# Fitting a minibinder to the strand and helix of Pcc1

A phenylalanine projects from a beta strand, next to a helix bearing leucines and arginines. This is our site on Pcc1, a subunit of the archaeal KEOPS complex. Every structure and binding effect here is computed, and none is measured.

The target: MLLLAEFEFNLGGSAGIIYESLLPELEEDYQRTKAELILKDDLIILNVEADDIVSMRAALNGWLRLIRTSCEMSSIASNAQDANYSGYYA

The starting 91-residue minibinder: QSIFEEFLEAGSIEDVLDLIILYIEALVISPDPKVRFTYIDDDGNEFVLDLSNFGPEEAEEFIEEASGVEGAEEFVEEAEEALEDYEEALQ

Backbone model:
């Protein structure tokens, strides 16, 4: 069986910074699962392909944790009053 | 609903709970994330679970339904923790 997952996040004006912080992680995941990260304006799109649910969940738990942490780090570096950005203050 | 029933024939309730947990984690990252899972079996049949119009209420309803299933208790507990994390993040 084959599992595909597509996650699209609107991360606002910090999407580019967040995207760049995540790029090195693509190299670590390509052999067990296939991951693709796409930046489009304020959107970050994560595509993951895996052979089973266990692998899919392991990969996505890692990716989602990294994305969340990057969003929190970006929020700390910027003024808290910029919290109008969607998805920034998770 | 019907989309869960088709996916449950290809997988298990634990598999759906795992996907719901991932969806809830995406909700913590941003409001209204677009989330889609596709399962392709060995015959090439595609089963799509599109959670983009889903919401935390629908996730909670599924978790409550799953709480009656013997053997899924650890998965249900994990999903409930994910919902609690989400609710804390809203504050």

The binder's first strand pairs with the target's strand, while its second helix lies along the target's helix from Ile53 to Arg68. Each round makes swaps in the best binder so far, the parent. Residues belong to the binder unless assigned to the target.

## Round 1: lysine in place of Leu19, glutamate in place of Leu22, methionine in place of Glu25

Following these helix swaps, the complex shows essentially unchanged predicted binding. Lys19 only grazes the target's Ile53, Glu22 trades the target's Arg57 for Leu64, and Met25 settles against its Asn61 and Leu64. Gains and losses may cancel, and the parent stays.

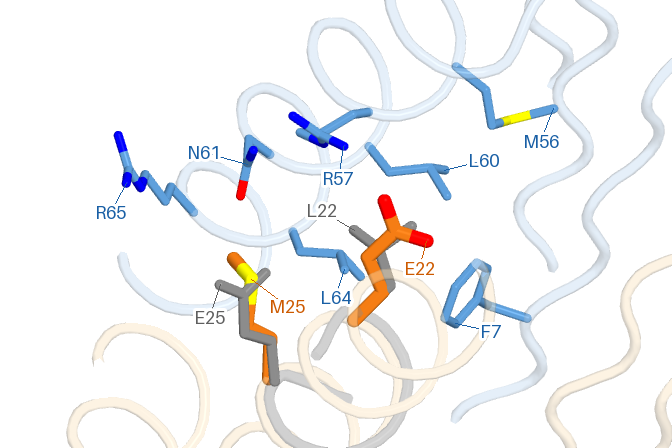
Glutamate in place of Leu22 and methionine in place of Glu25 near target Arg57, Leu60 and Leu64, with old side chains gray, new ones orange and target residues blue. The close-ups each come from a single predicted structure, whose polar contacts are dashed; the text goes by what most predictions agree on, which may be fewer bonds.

## Round 2: phenylalanine in place of Gly11, isoleucine in place of Asp18

In terms of predicted binding, this pair is an improvement. Phe11 reaches from a loop to the target's Met1 and Ile53, where glycine had no lasting contact. Ile18 gives up a salt bridge to the target's Arg57 but still rests against it and Ile53. Added nonpolar burial probably helps, though neither swap is tested alone. Both carry forward.

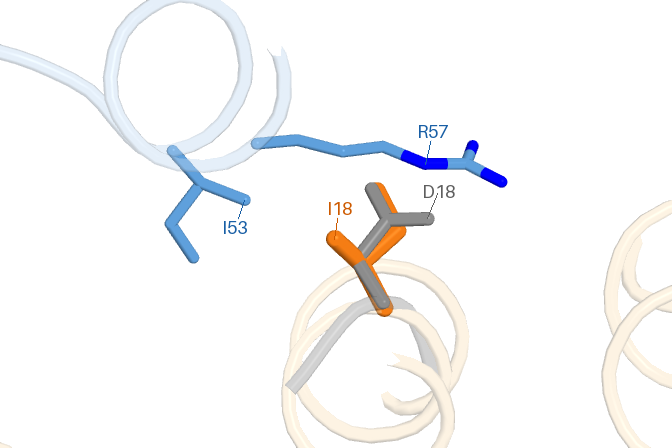
Isoleucine in place of Asp18, beside target Ile53 and Arg57.

## Round 3: valine in place of Pro31, valine in place of Ile40

When these swaps are modeled, the complex is essentially unaffected. Loop position 31 stays off the target. The shorter Val40 loses packing against the target's Leu2 but keeps their backbone hydrogen bond, which may matter more. The parent stands.

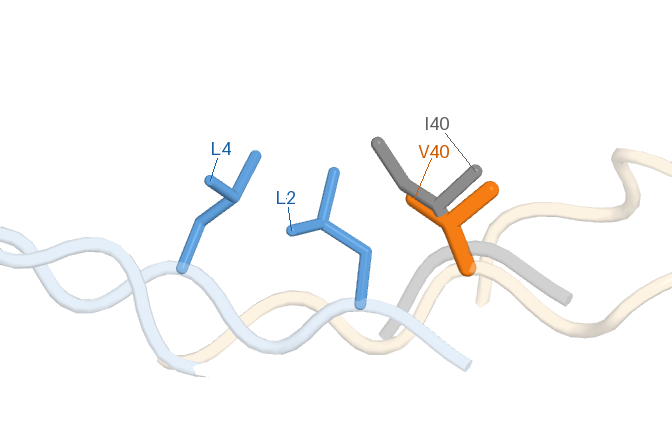
Valine in place of Ile40, beside target Leu2 and Leu4.

## Round 4: asparagine in place of Pro31, valine in place of Pro33, aspartate in place of Gly71

For this variant, predicted affinity stays level, so the parent remains. Val33 covers the target's Phe9 as proline does, and loop positions 31 and 71 make no lasting contact before or after.

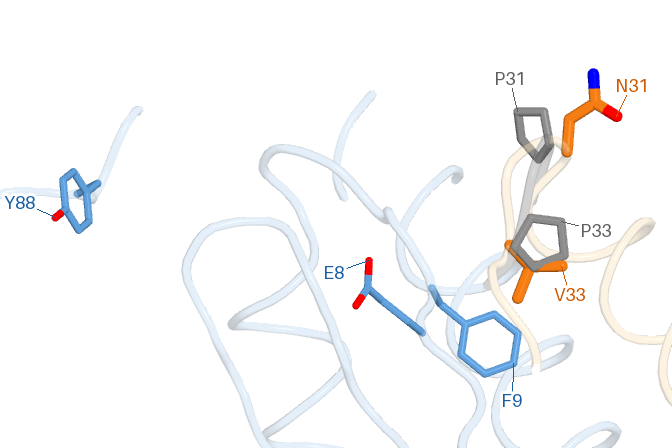
Valine in place of Pro33 and asparagine in place of Pro31, with target Glu8 and Phe9.

## Round 5: tyrosine in place of Phe37, glutamate in place of Thr38, alanine in place of Tyr39

The computed verdict on these strand swaps is a gain. Tyr37 still lies on the target's Ala5 and Phe7, and Glu38 still pairs with its Leu4. Ala39 largely releases the target's Met1, which Asp41 now meets, while Phe11 and Leu19 reach the target's Leu3 and Ile53, respectively. Removing a bulky ring may let neighbors settle, but credit belongs to the trio, which joins the parent.

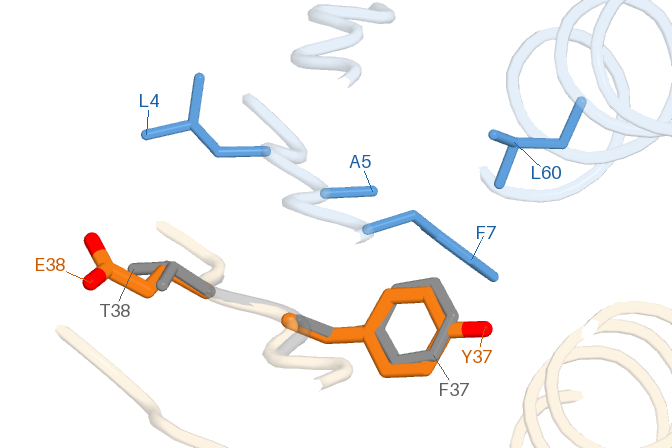
Tyrosine in place of Phe37 and glutamate in place of Thr38, with target Leu4, Ala5 and Phe7.

## Round 6: lysine in place of Arg36, leucine in place of Ile40

The predicted outcome is no real change in binding. These conservative swaps preserve the backbone bonds to the target's Glu6 and Leu2, and packing against that leucine again looks dispensable. Neither is kept.

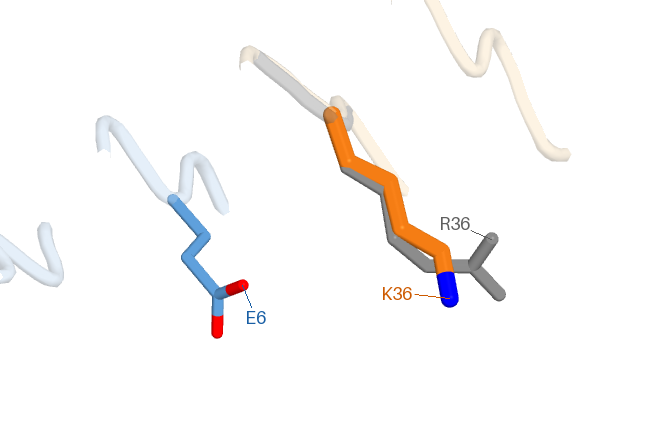
Lysine in place of Arg36, beside target Glu6.

## Round 7: methionine in place of Leu22, arginine in place of Lys34, glutamine in place of Glu38

Following these swaps, modeled binding is about the same, and the parent stays. Met22 extends to the target's Asn61 and Leu64 without evident benefit. Arg34 and Gln38 retain the strand pairing, which runs through backbone atoms.

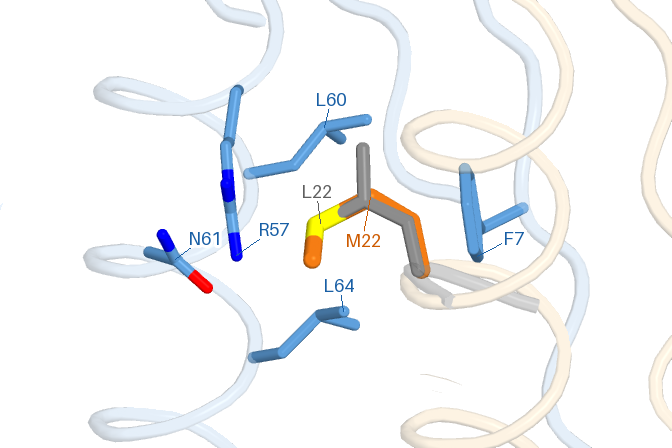
Methionine in place of Leu22, with target Arg57, Leu60, Asn61 and Leu64.

## Round 8: isoleucine in place of Phe11, tryptophan in place of Ile18, tyrosine in place of Pro33

For predicted binding, this set is a large step backward and is dropped. Ile11 keeps only the target's Met1, and Trp18 only its Arg57, so both leave its Ile53. Tyr33 still meets the target's Phe9. Tryptophan may be too bulky for position 18.

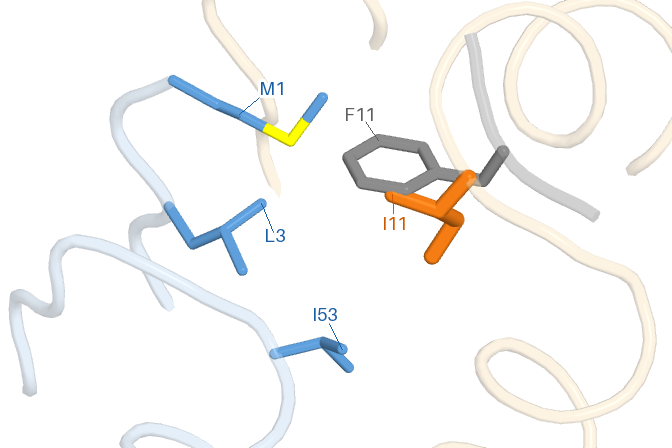
Isoleucine in place of Phe11, with target Met1, Leu3 and Ile53.

## Round 9: tyrosine in place of Ile18, histidine in place of Val35, asparagine in place of Arg36

When this trio is modeled, the complex is strongly destabilized. Tyr18 loses the target's Ile53, and His35 sets a polar ring against its Phe7, while Asn36 stays paired. Val28, Ile29 and Pro33 all shed contacts, suggesting a wider shift. The parent holds.

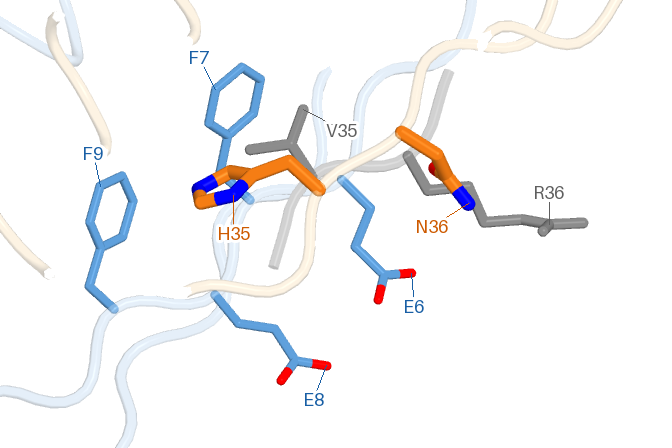
Histidine in place of Val35 and asparagine in place of Arg36, with target Glu6 and Phe7.

## Round 10: threonine in place of Phe11, lysine in place of Phe75

Expected affinity stays level with the parent, which is retained. Yet Thr11 loses the target's Leu3 and Ile53, and Lys75, on the fourth helix, brings like charge near its Arg57. The contacts don't explain this tolerance, but Phe11 appears replaceable.

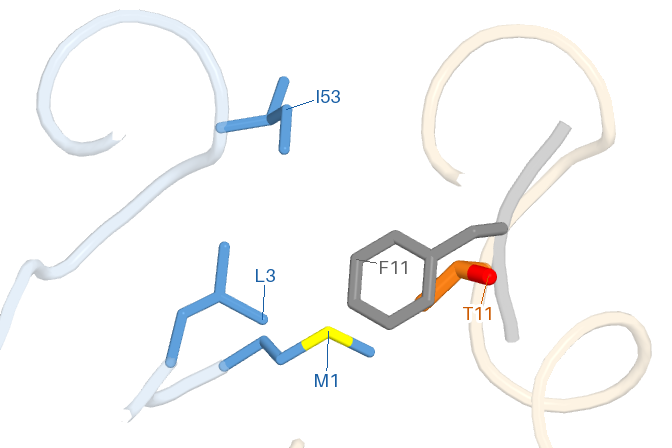
Threonine in place of Phe11, with target Met1, Leu3 and Ile53.

## Round 11: lysine in place of Ala26, lysine in place of Val35, isoleucine in place of Asp42

The prediction here is a heavy loss, and nothing is kept. Both lysines form polar bonds with the target's Glu8, but they crowd its Phe7, where burying charge is probably costly. Ile42 also forfeits the loop's hydrogen bond to the backbone of the target's Met1.

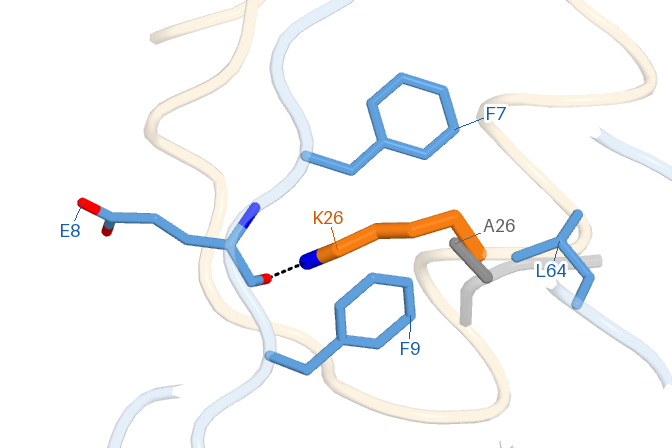
Lysine in place of Ala26, with target Phe7, Glu8, Phe9 and Leu64.

## Round 12: leucine in place of Ala10, methionine in place of Leu19, glutamine in place of Val28

The computed outcome is no real change. Leu10, on the first helix, engages the target's Met1, and Gln28 adds a hydrogen bond to its Arg68. Met19 keeps the target's Ile53, but Phe11 loses it, perhaps offsetting those additions. The parent continues.

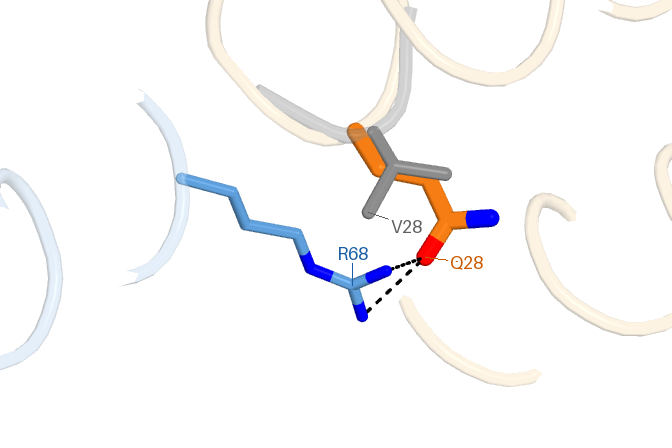
Glutamine in place of Val28, beside target Arg68.

## Round 13: tyrosine in place of Val28, glutamate in place of Val35, arginine in place of Tyr37

Following these swaps, predicted binding is severely impaired, so the parent stays. Tyr28 still touches the target's Arg68, but Glu35 puts charge against its Phe7, and Arg37 abandons that ring. This nonpolar patch probably offers charged groups little compensation for shedding water.

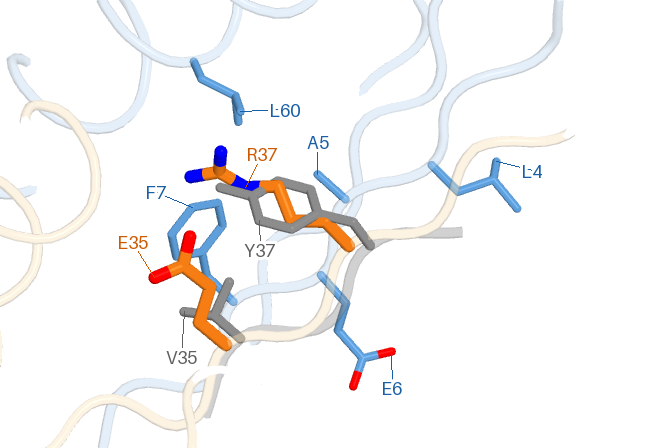
Arginine in place of Tyr37 and glutamate in place of Val35, with target Ala5 and Phe7.

## Round 14: tyrosine in place of Phe11, valine in place of Leu19, valine in place of Asp41

In modeled binding, this is a major step backward and is discarded. Tyr11 and Val19 come away from the target, Val41 only brushes its Met1, and Asp42 loses its hydrogen bond there. Since position 11 tolerates threonine, the cause may be the loosening of this whole corner.

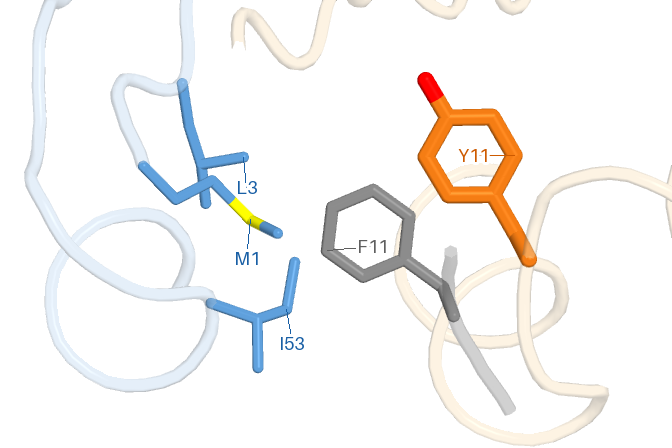
Tyrosine in place of Phe11, with target Met1, Leu3 and Ile53.

## Round 15: histidine in place of Asp15, phenylalanine in place of Ile18, methionine in place of Tyr23

When these helix swaps are modeled, the complex is destabilized. His15 adds the target's Leu3 and Phe18 its Met56 and Leu60, but Phe11 and Leu19 lose its Ile53, and Met23 makes no lasting contact. The new rings may displace their neighbors. We keep the parent.

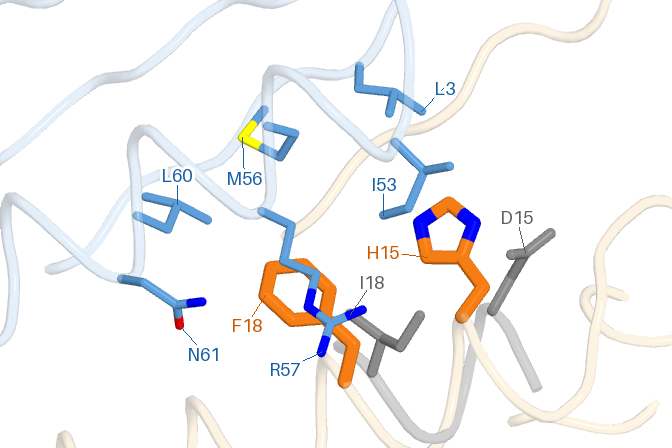
Phenylalanine in place of Ile18 and histidine in place of Asp15, with target Leu3, Ile53, Met56 and Arg57.

## Round 16: glutamate in place of Tyr23, leucine in place of Glu25, methionine in place of Val35

For this variant, predicted affinity falls sharply, leaving the parent in place. Glu23 loses a glancing touch on the target's Phe7, Leu25 leans on its Leu64, and Met35 stays on its Phe7. The contacts explain little, though shape may matter at position 35 as well as polarity.

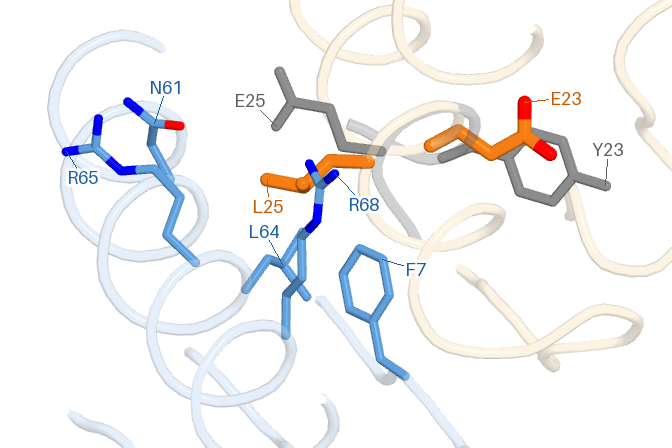
Leucine in place of Glu25 and glutamate in place of Tyr23, with target Phe7, Asn61 and Leu64.

## Round 17: tryptophan in place of Leu22, tryptophan in place of Val35, phenylalanine in place of Asp42

The computed call is a large loss, and the set is dropped. Trp22 spreads across the target's helix and hydrogen-bonds to its Asn61, while Trp35 stays on its Phe7. But Phe11, Asp15 and Ile18 leave the target's Ile53, and Phe42 cannot keep the bond to its Met1. Bulk may wedge the surfaces apart.

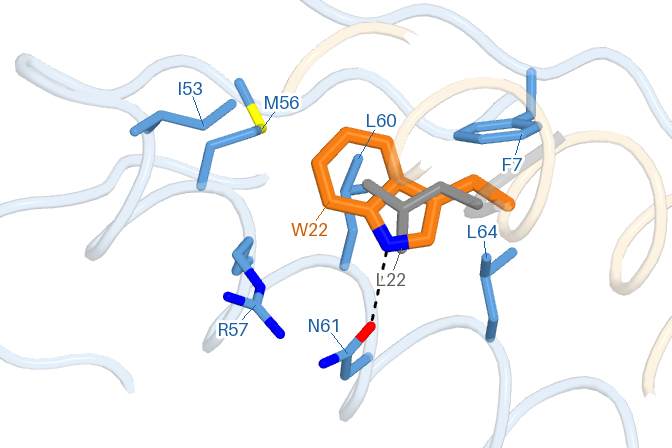
Tryptophan in place of Leu22, with target Met56, Arg57, Leu60 and Asn61.

## Round 18: histidine in place of Val35, tyrosine in place of Arg36

The predicted outcome is a steep loss of binding, and neither swap is kept. Tyr36 gains contacts with the target's Glu6, but with His35 against its Phe7, Val28 and Pro33 disengage, as in round 9. The shared histidine is the likelier cause.

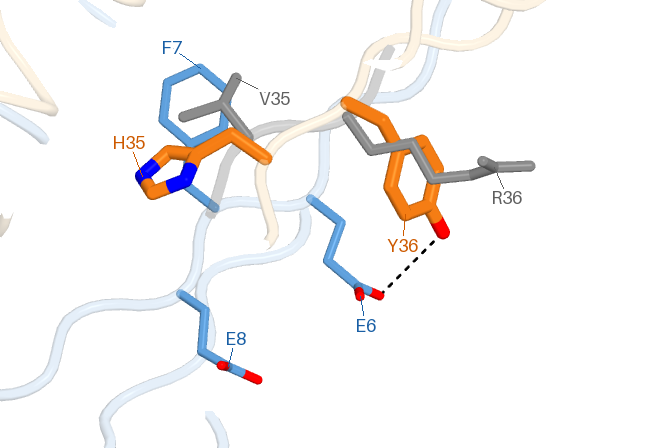
Tyrosine in place of Arg36 and histidine in place of Val35, with target Glu6, Phe7 and Glu8.

## Round 19: tyrosine in place of Lys34, aspartate in place of Arg36, isoleucine in place of Glu38

Following these swaps, the complex shows impaired predicted binding, and the parent stays. Backbone pairing survives, but positive charges vanish opposite the target's Glu6 and Glu8, and Asp36 brings negative charge close to the former. Repulsion is a plausible cause.

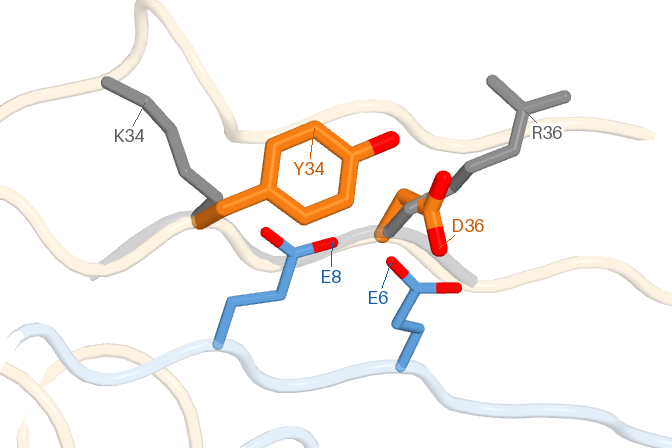
Tyrosine in place of Lys34 and aspartate in place of Arg36, with target Glu6 and Glu8.

## What Pcc1 asks of a binder

The best design overall comes from round 5: QSIFEEFLEAFSIEDVLILIILYIEALVISPDPKVRYEAIDDDGNEFVLDLSNFGPEEAEEFIEEASGVEGAEEFVEEAEEALEDYEEALQ

It carries Phe11, Ile18, Tyr37, Glu38 and Ala39, and is predicted to bind far better than the start, with a confidently modeled interface.

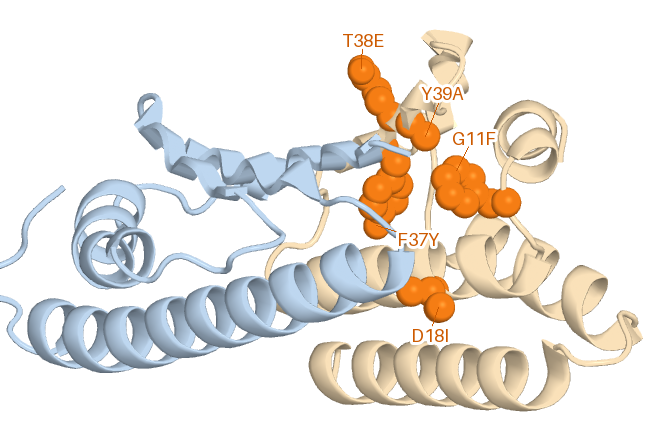
The final complex, with the target pale blue, the binder pale orange and side chains that differ from the start as orange spheres.

The predictions favor a strand whose positions 34, 36, 38 and 40 pair with the target's Glu8, Glu6, Leu4 and Leu2, preferably with basic side chains opposite the glutamates. Just beyond it, Asp42 holds the backbone of the target's Met1.

Around the target's Phe7, they favor small Ala26, compact Val35 and an aromatic ring at 37. Every variant replacing Val35 is predicted to bind far worse, although each includes other swaps. Along the target's helix, they favor moderate aliphatic side chains, with Ile18 on its Ile53 and Arg57, and the untested Ile29 on its Leu64 and Ile67. Positions 22, 28, 31, 33 and 40 allow some variety.

The models argue against charge or bulk at 26 and 35, aromatic rings at 18, and acid facing the target's Glu6. Above all, they disfavor new contacts bought at the expense of the surrounding fit.